User: What surface does this antibody Fv cover on its target, the eukaryotic 60S ribosomal protein L38?

Target: MPKQIHEIKDFLLTARRKDAHSVKIKKSRDVVKFKVRCSKYLYTLCVSDAEKADKLKQSLPPGLSVQDL

Starting design: VH: QVQLVQSGAEVKKPGASVKVSCKASGYTSTEAEINWMRQAPGQGLEWMGWILEQFGTTKYADKFQGRVTFTLDTSISTAYMELSRLRSDDTAVYYCARFDLFDAGLEYWGQGTLVTVSS VL: DVVMTQSPLSLPVTLGQPASISCRSSQSLLNDDGYNYLHWYLQKPGQSPQLLIYKASNRASGVPDRFSGSGSGTDFTLKISRVEAEDVGVYYCMQTSVLPATFGQGTKLEIK

In silico complex, binder last:
């Protein structure tokens, strides 16, 4: 089941969970979507600010699999 | 040893604004949020909101939405809280606290700033 | 908002004796990650609050092991196994599970 995250802080914490397996990043016209797959849920954050999206990408855990789509 | 030092006490008239500073020393590059709390004389603690250090994103408690603004000046490791349209029930000690995002045991509080609002 | 209710509000204790403070939340503080986002603070007279226990049961750095936290969901307890003079102050529970973060009304611990 997908779940929506609304704050960058909450996404950072979710991506650091030990059951977080991977992150997918997809750019569209107005937003960058970050999706972290945990054991039970897929969590999605939408970031409209390009600078914040770039910072978030750099802040992901180093051992986490990242697919930039 | 992170240390947070806040600006000095302030006396304000109703309707004015106040800006409290919170300067960090011994600062690491860990990801953290600066939380702001207040404590009216003889009362408990009240959470006002946070600002995320690396991203500058903010969250304000609904009670303060529209009256409070958090900002950062990363060049001097200082966070600011500005509260406008002050009234007498805003008299309180205001605290900043740095909460590490990834290690919840790492938490540091400033010494507090008394803001007195009187006519 | 999540209401945090502490009991007792005043706690006189004899030195060397145990003390226990209860905190109840109006809704569960258990998050999707399996942790209870309930924290305990001590505010000593004239000082800023200091973190004692985070996420219900974890002691913060430098906190003596006579302090322990327990509980889950809506009911939480802070215990002091042997009260010392330096433990005097007001104890607050705080939840960060649901915004806005909220505090209990405080428990004043005094030596009798």
């Amino acid at each position: 089941m997908p779940k929506q995250i609304h704050e960058i802080k909450d996404f950072l914490l979710t991506a650091r969970r030990k059951d977080a397996h991977s992150v997918k990043i997809k750019k569209s016209r107005d937003v960058v979507k970050f999706k972290v797959r945990c054991s039970k849920y897929l969590y999605t954050l939408c970031v409209s600010d390009a600078e914040k999206a770039d910072k978030l990408k750099q802040s992901l855990p180093p051992g986490l699999s990242v697919q930039d789509l | 040893q992170v240390q947070l030092v806040q600006s000095g006490a302030e006396v304000k008239k109703p309707g004015a604004s106040v800006k409290v500073s919170c300067k960090a020393s011994g600062y690491t590059s860990t990801e953290a949020e600066i939380n702001w709390m207040r404590q009216a004389p003889g009362q408990g603690l009240e959470w006002m909101g946070w600002i995320l250090e690396q991203f500058g994103t903010t969250k304000y408690a609904d009670k303060f939405q529209g009256r409070v603004t958090f900002t950062l000046d990363t060049s001097i490791s200082t966070a600011y809280m500005e509260l406008s349209r002050l009234r007498s029930d805003d008299t309180a000690v205001y605290y900043c606290a740095r909460f590490d995002l990834f290690d919840a045991g790492l938490e540091y509080w400033g010494q507090g700033t008394l803001v007195t609002v009187s006519s | 908002d999540v209401v945090m209710t502490q009991s007792p509000l005043s706690l006189p204790v004899t030195l060397g004796q145990p003390a226990s403070i209860s905190c109840r939340s109006s809704q569960s503080l258990l998050n999707d990650d399996g942790y209870n986002y309930l924290h305990w603070y001590l505010q000593k007279p004239g000082q800023s609050p200091q973190l004692l226990i985070y996420k219900a049961s974890n002691r913060a750095s430098g906190v003596p092991d006579r302090f322990s936290g327990s509980g889950s969901g809506t009911d939480f307890t802070l215990k002091i196994s042997r009260v010392e003079a330096e433990d005097v102050g007001v104890y607050y529970c705080m939840q960060t599970s649901v915004l806005p973060a909220t505090f209990g009304q405080g428990t004043k611990l005094e030596i009798k």

Expert: It covers a largely helical face, where the target's hydrophobic Ile8, Leu12, Leu13 and Leu56 lie among lysines and arginines. All structures and effects here come from computation and interface scoring, not from experiments. Numbering is sequential along each chain, and residues without a heavy-chain or light-chain label are the target's.

User: What comes of tryptophan in place of heavy-chain Gln54, with tyrosine in place of light-chain Leu99?

Expert: The glutamine, in CDR-H2, makes a backbone hydrogen bond to Lys55; the leucine, in CDR-L3, has no steady contact. The predicted effect is positive, so this variant becomes the template for further mutations. The bond persists, and the tyrosine grazes Lys9 and Asp10. Either ring may help by covering more surface.

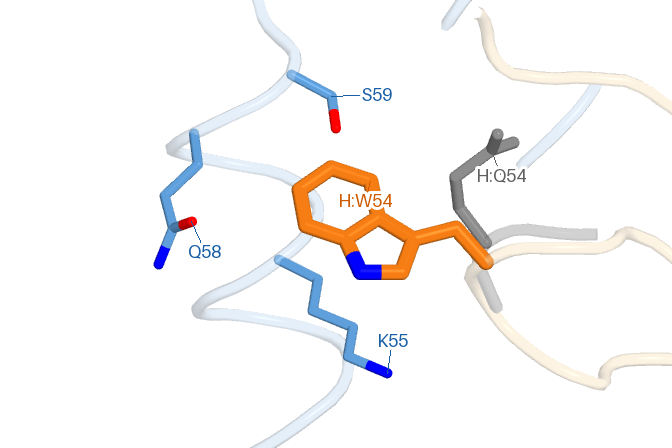
Tryptophan (orange) in place of heavy-chain Gln54 (gray), with target Lys55, Gln58 and Ser59 (blue). These views use one predicted model apiece and draw its polar contacts as dashes; the description keeps to bonds found in a majority of the models.

User: And aspartate in place of heavy-chain Phe102, with asparagine in place of light-chain Asp33?

Expert: The CDR-H3 phenylalanine rests on Leu12 and Arg16, the CDR-L1 aspartate on Arg17. This variant is far less likely to bind, by the model. No reliable pose emerges, plausibly because a charge replaces a ring against Leu12, though both mutations may contribute.

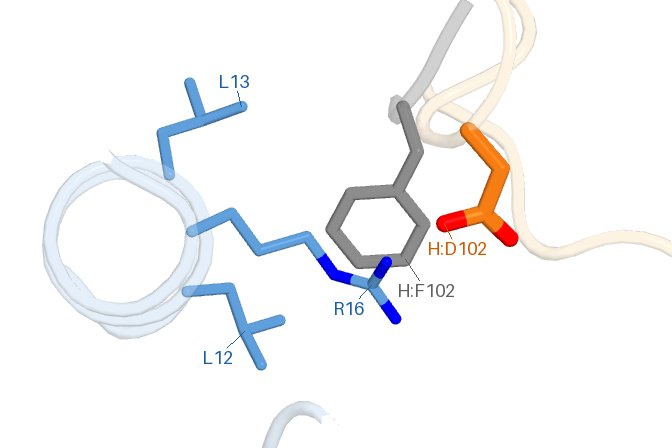
Aspartate in place of heavy-chain Phe102, overlaid on the template's pose by Leu12, Leu13 and Arg16.

User: What about valine in place of light-chain Ala56?

Expert: This CDR-L2 alanine has no lasting target contact. The variant is inferior by the score. Valine makes none either, but light-chain Asp32 loses its hydrogen bond to Tyr43, so the added bulk may shift a neighboring loop.

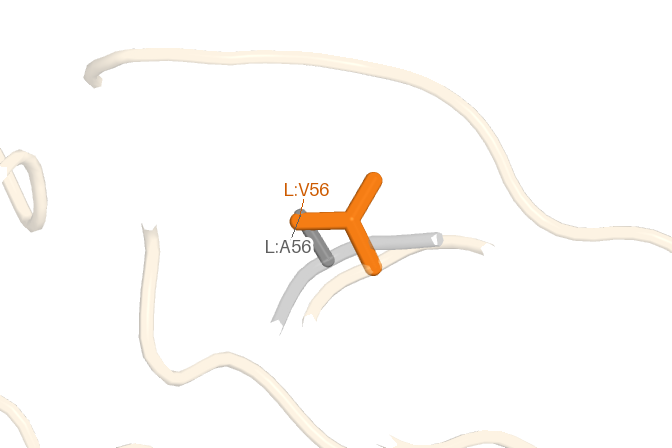
Valine in place of light-chain Ala56, with no target residue nearby.

User: Tyrosine in place of light-chain Asp32, and alanine in place of light-chain Tyr99?

Expert: The aspartate forms a salt bridge with Lys3 and a hydrogen bond with Tyr43; the tyrosine brushes Lys9 and Asp10. The predicted effect is negative, and the pose is uncertain. Losing the charge pair is one possible cause.

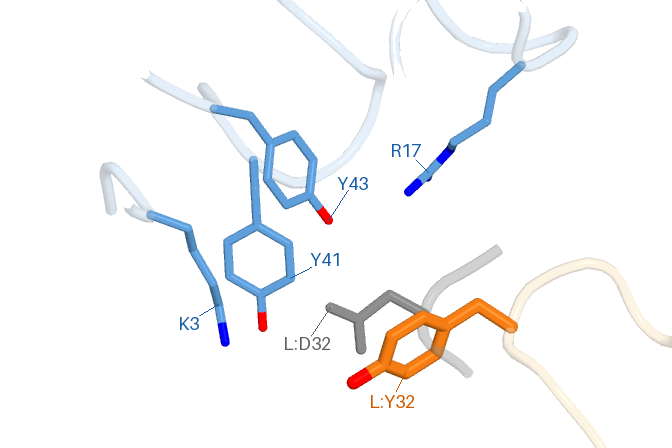
Tyrosine in place of light-chain Asp32, with Lys3, Arg17, Tyr41 and Tyr43.

User: How about tyrosine in place of both heavy-chain Glu33 and heavy-chain Trp54?

Expert: The CDR-H1 glutamate lies against Lys9 in a salt bridge, and the tryptophan has the backbone bond to Lys55. By the score, this variant is far inferior. It finds no dependable pose; a ring may crowd Lys9, but neither mutation is isolated.

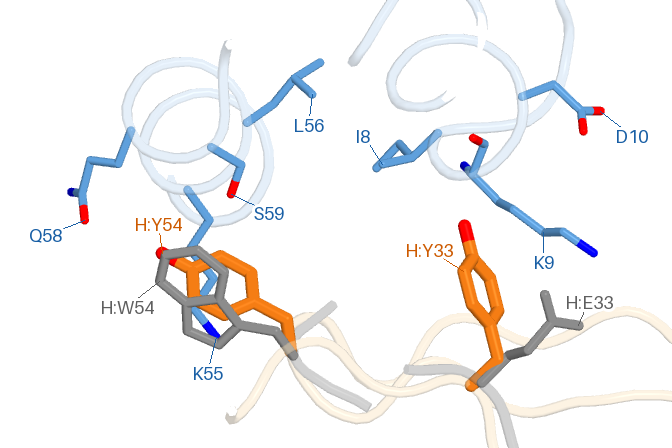
Tyrosines in place of heavy-chain Glu33 and heavy-chain Trp54, overlaid on the template's pose by Lys9 and Lys55.

User: And valine in place of heavy-chain Leu101?

Expert: This CDR-H3 leucine nestles against Lys9, Leu12 and Leu13. The predicted effect is strongly negative, with no trustworthy pose. Valine, shorter and branched nearer the backbone, probably cannot fill the same space.

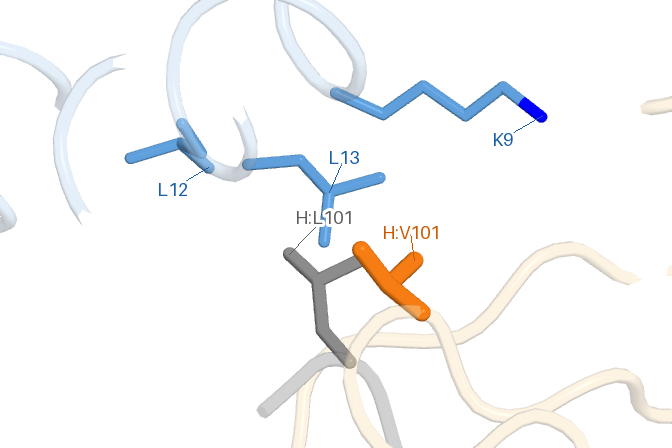
Valine in place of heavy-chain Leu101, with Lys9, Leu12 and Leu13.

User: Leucine in place of heavy-chain Glu31, with methionine in place of heavy-chain Ile34?

Expert: Neither CDR-H1 residue holds a steady contact in the template. The variant is far more likely to bind, by the model, and becomes the template. The leucine just reaches Leu12, the methionine has no stable contact, and heavy-chain Trp54 now leans on Gln58. A nonpolar edge or a resettled loop may help, though these small changes hardly explain so large a gain.

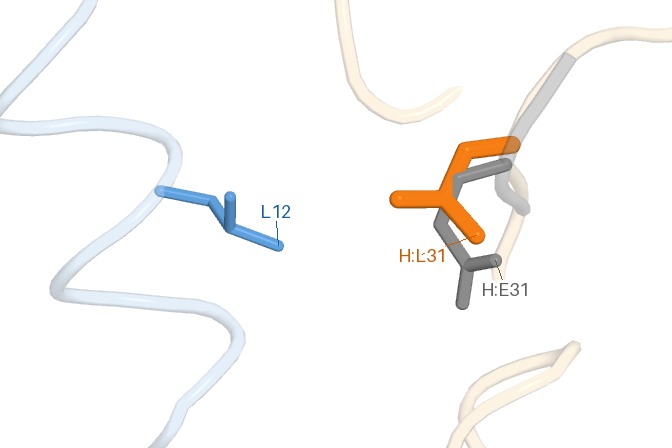
Leucine in place of heavy-chain Glu31, with Leu12.

User: What does arginine in place of light-chain Asp33 do?

Expert: The aspartate sits against Arg17. By the model, the variant is less likely to bind. Arginine skims Asp10, Leu13, Thr14 and Arg17, while heavy-chain Leu101 loses Leu13 and light-chain Asp32 loses its Tyr43 bond. A long cation beside Arg17 may disturb its neighbors.

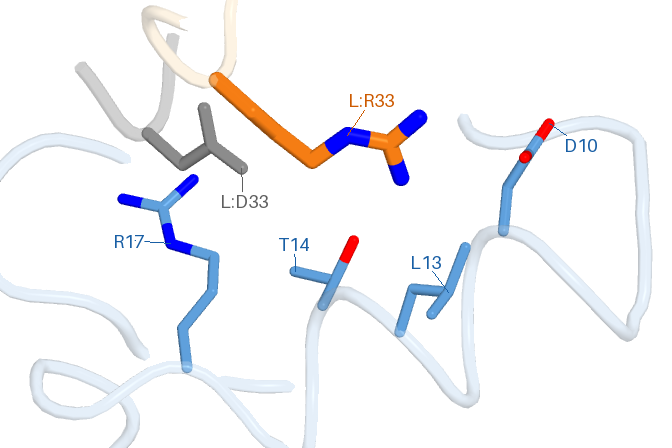
Arginine in place of light-chain Asp33, with Asp10, Leu13, Thr14 and Arg17.

User: Tryptophan in place of heavy-chain Glu33, plus glutamate in place of light-chain Asp32?

Expert: The original glutamate pairs with Lys9; the aspartate engages Lys3, Tyr41 and Tyr43. This variant is much inferior by the score and has no settled pose. Bulk beside Lys9 is again a suspect, although the longer acid may also fit poorly.

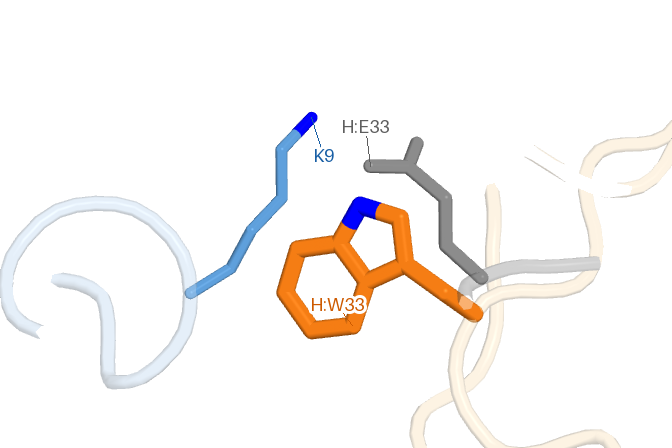
Tryptophan in place of heavy-chain Glu33, overlaid on the template's pose by Lys9.

User: Aspartate in place of heavy-chain Leu52, and arginine in place of heavy-chain Phe102?

Expert: The leucine contacts Lys9, and the phenylalanine covers Leu12 and Arg16. The predicted effect is sharply negative. The binder cannot be placed with confidence, which suggests that this hydrophobic center tolerates charges badly.

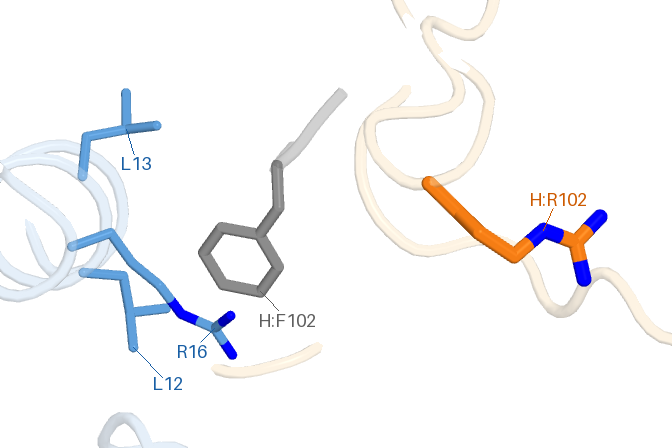
Arginine in place of heavy-chain Phe102, overlaid on the template's pose by Leu12, Leu13 and Arg16.

User: And proline in place of heavy-chain Ala104?

Expert: This CDR-H3 alanine makes no consistent contact. The predicted effect is about neutral, so the template keeps alanine. Proline adds no contact, and the loop seems to tolerate it.

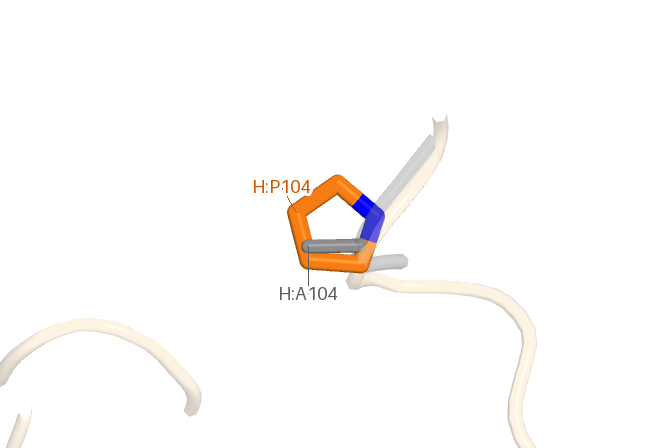
Proline in place of heavy-chain Ala104, with no target residue nearby.

User: What about threonine in place of heavy-chain Glu33?

Expert: The glutamate has its packing and salt bridge with Lys9. The variant is superior by the score and becomes the template. Threonine still touches Lys9 without the bridge, and light-chain Tyr99 settles against Asp10. A compact fit apparently matters more here than charge.

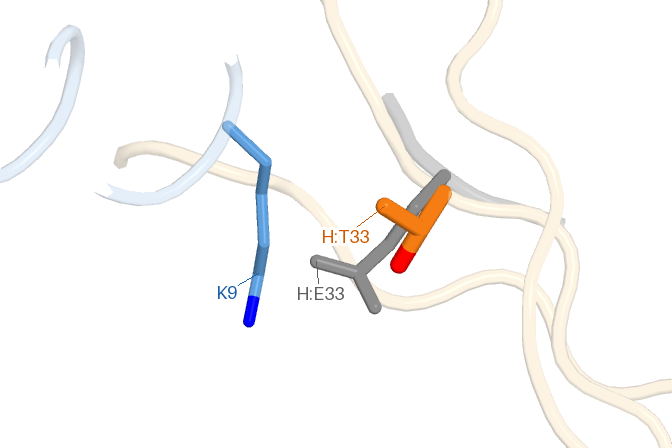
Threonine in place of heavy-chain Glu33, with Lys9.

User: Isoleucine in place of heavy-chain Leu52, with glutamate in place of heavy-chain Thr58?

Expert: In CDR-H2, the leucine meets Ile8 and Lys9, and the threonine grazes Glu7. The predicted effect is negative. Isoleucine keeps only Lys9, and glutamate has no steady partner. Hydrogen bonds to Lys9, Lys52 and Ser59 appear elsewhere, but packing contacts with Asp10, Leu12 and Gln58 vanish, perhaps outweighing them.

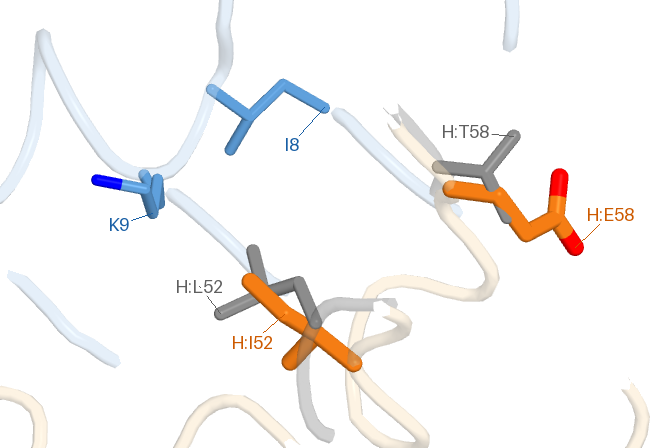
Isoleucine in place of heavy-chain Leu52 and glutamate in place of heavy-chain Thr58, with Ile8 and Lys9.

User: Leucine in place of heavy-chain Thr33, and phenylalanine in place of heavy-chain Thr58?

Expert: The first threonine rests on Lys9; the second brushes Glu7. By the model, this variant is much less likely to bind. Both contacts survive, but heavy-chain Leu52 loses Ile8, heavy-chain Leu101 loses Lys9, and light-chain Tyr99 stops packing against Asp10. The larger side chains may wedge the surfaces apart.

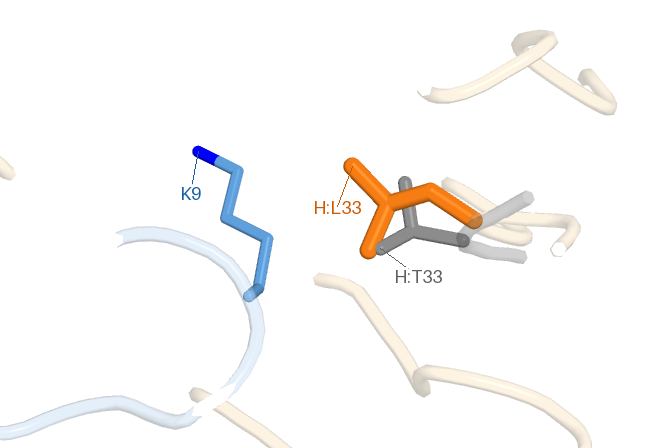
Leucine in place of heavy-chain Thr33, with Lys9.

User: How about serine in place of light-chain Asp32, with threonine in place of light-chain Tyr99?

Expert: The aspartate holds Lys3, Tyr41 and Tyr43; the tyrosine touches and hydrogen-bonds to Asp10. The variant is far inferior by the score. Serine bonds to Arg17 instead, threonine has no firm contact, and heavy-chain Trp50 leaves Glu7. The light chain probably loses its main footholds.

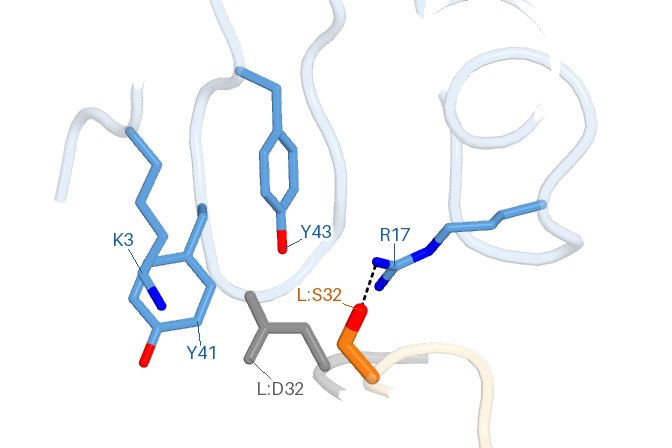
Serine in place of light-chain Asp32, with Lys3, Arg17, Tyr41 and Tyr43.

User: Arginine in place of heavy-chain Trp54, and tryptophan in place of light-chain Asp33?

Expert: The existing tryptophan lies on Gln58 and Lys55, with its backbone bond, and the aspartate meets Arg17. The predicted effect is heavily negative, with no convincing pose. Repulsion near Lys55 or bulk near Arg17 could be responsible.

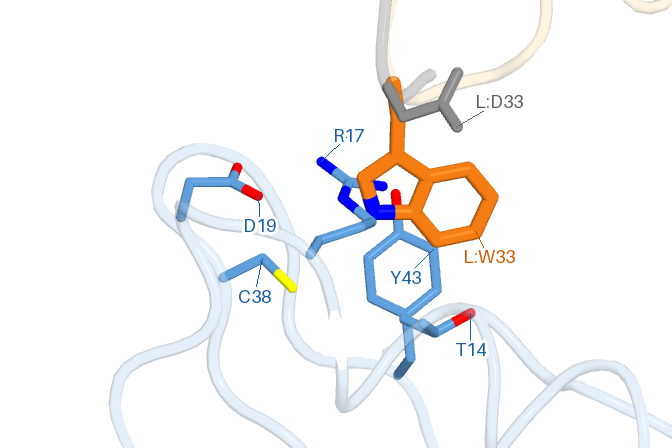
Tryptophan in place of light-chain Asp33, overlaid on the template's pose by Thr14, Arg17 and Tyr43.

User: And tyrosine in place of heavy-chain Trp54, again with tryptophan in place of light-chain Asp33?

Expert: The same contacts with Lys55, Gln58 and Arg17 are involved. This variant is far less likely to bind, by the model. Tyrosine keeps Lys55 but not Gln58, the new tryptophan rests on Arg17, and light-chain Tyr99 loses its packing with Asp10. The shared light-chain mutation may be at fault, but it never appears alone.

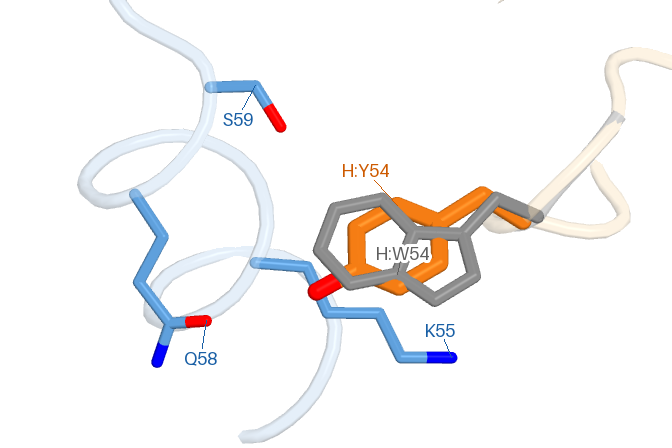
Tyrosine in place of heavy-chain Trp54, with Lys55, Gln58 and Ser59.

User: Which design is best overall?

Expert: It is the template carrying heavy-chain Leu31, Thr33, Met34 and Trp54, plus light-chain Tyr99. It is far superior to the start by the score, with a confidently predicted interface.

Final design: VH: QVQLVQSGAEVKKPGASVKVSCKASGYTSTLATMNWMRQAPGQGLEWMGWILEWFGTTKYADKFQGRVTFTLDTSISTAYMELSRLRSDDTAVYYCARFDLFDAGLEYWGQGTLVTVSS VL: DVVMTQSPLSLPVTLGQPASISCRSSQSLLNDDGYNYLHWYLQKPGQSPQLLIYKASNRASGVPDRFSGSGSGTDFTLKISRVEAEDVGVYYCMQTSVYPATFGQGTKLEIK

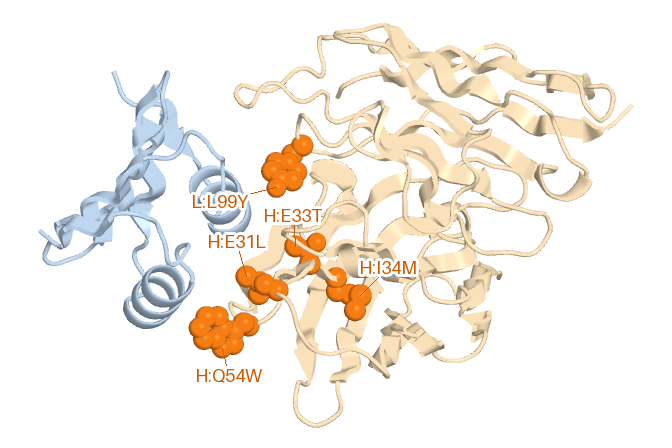
The final complex, with the target pale blue, the binder pale orange and the mutated side chains as orange spheres.

User: What does this target want from a binder?

Expert: The predictions favor a hydrophobic center, with heavy-chain Trp50, Leu52, Phe55, Leu101 and Phe102 covering the target's Ile8, Lys9, Leu12 and Leu13. They prefer compact threonine at heavy-chain 33, tryptophan at heavy-chain 54, and leucine and methionine together at heavy-chain 31 and 34.

At the rim they favor polar partners: light-chain Asp32 for Lys3 and Tyr43, light-chain Asp33 for Arg17, light-chain Tyr99 for Asp10, and heavy-chain Lys59 for Glu7. They disfavor shortening heavy-chain Leu101, valine at light-chain 56 and arginine at light-chain 33. On the less direct evidence of paired mutations, they also argue against charges in the center and bulk at heavy-chain 33.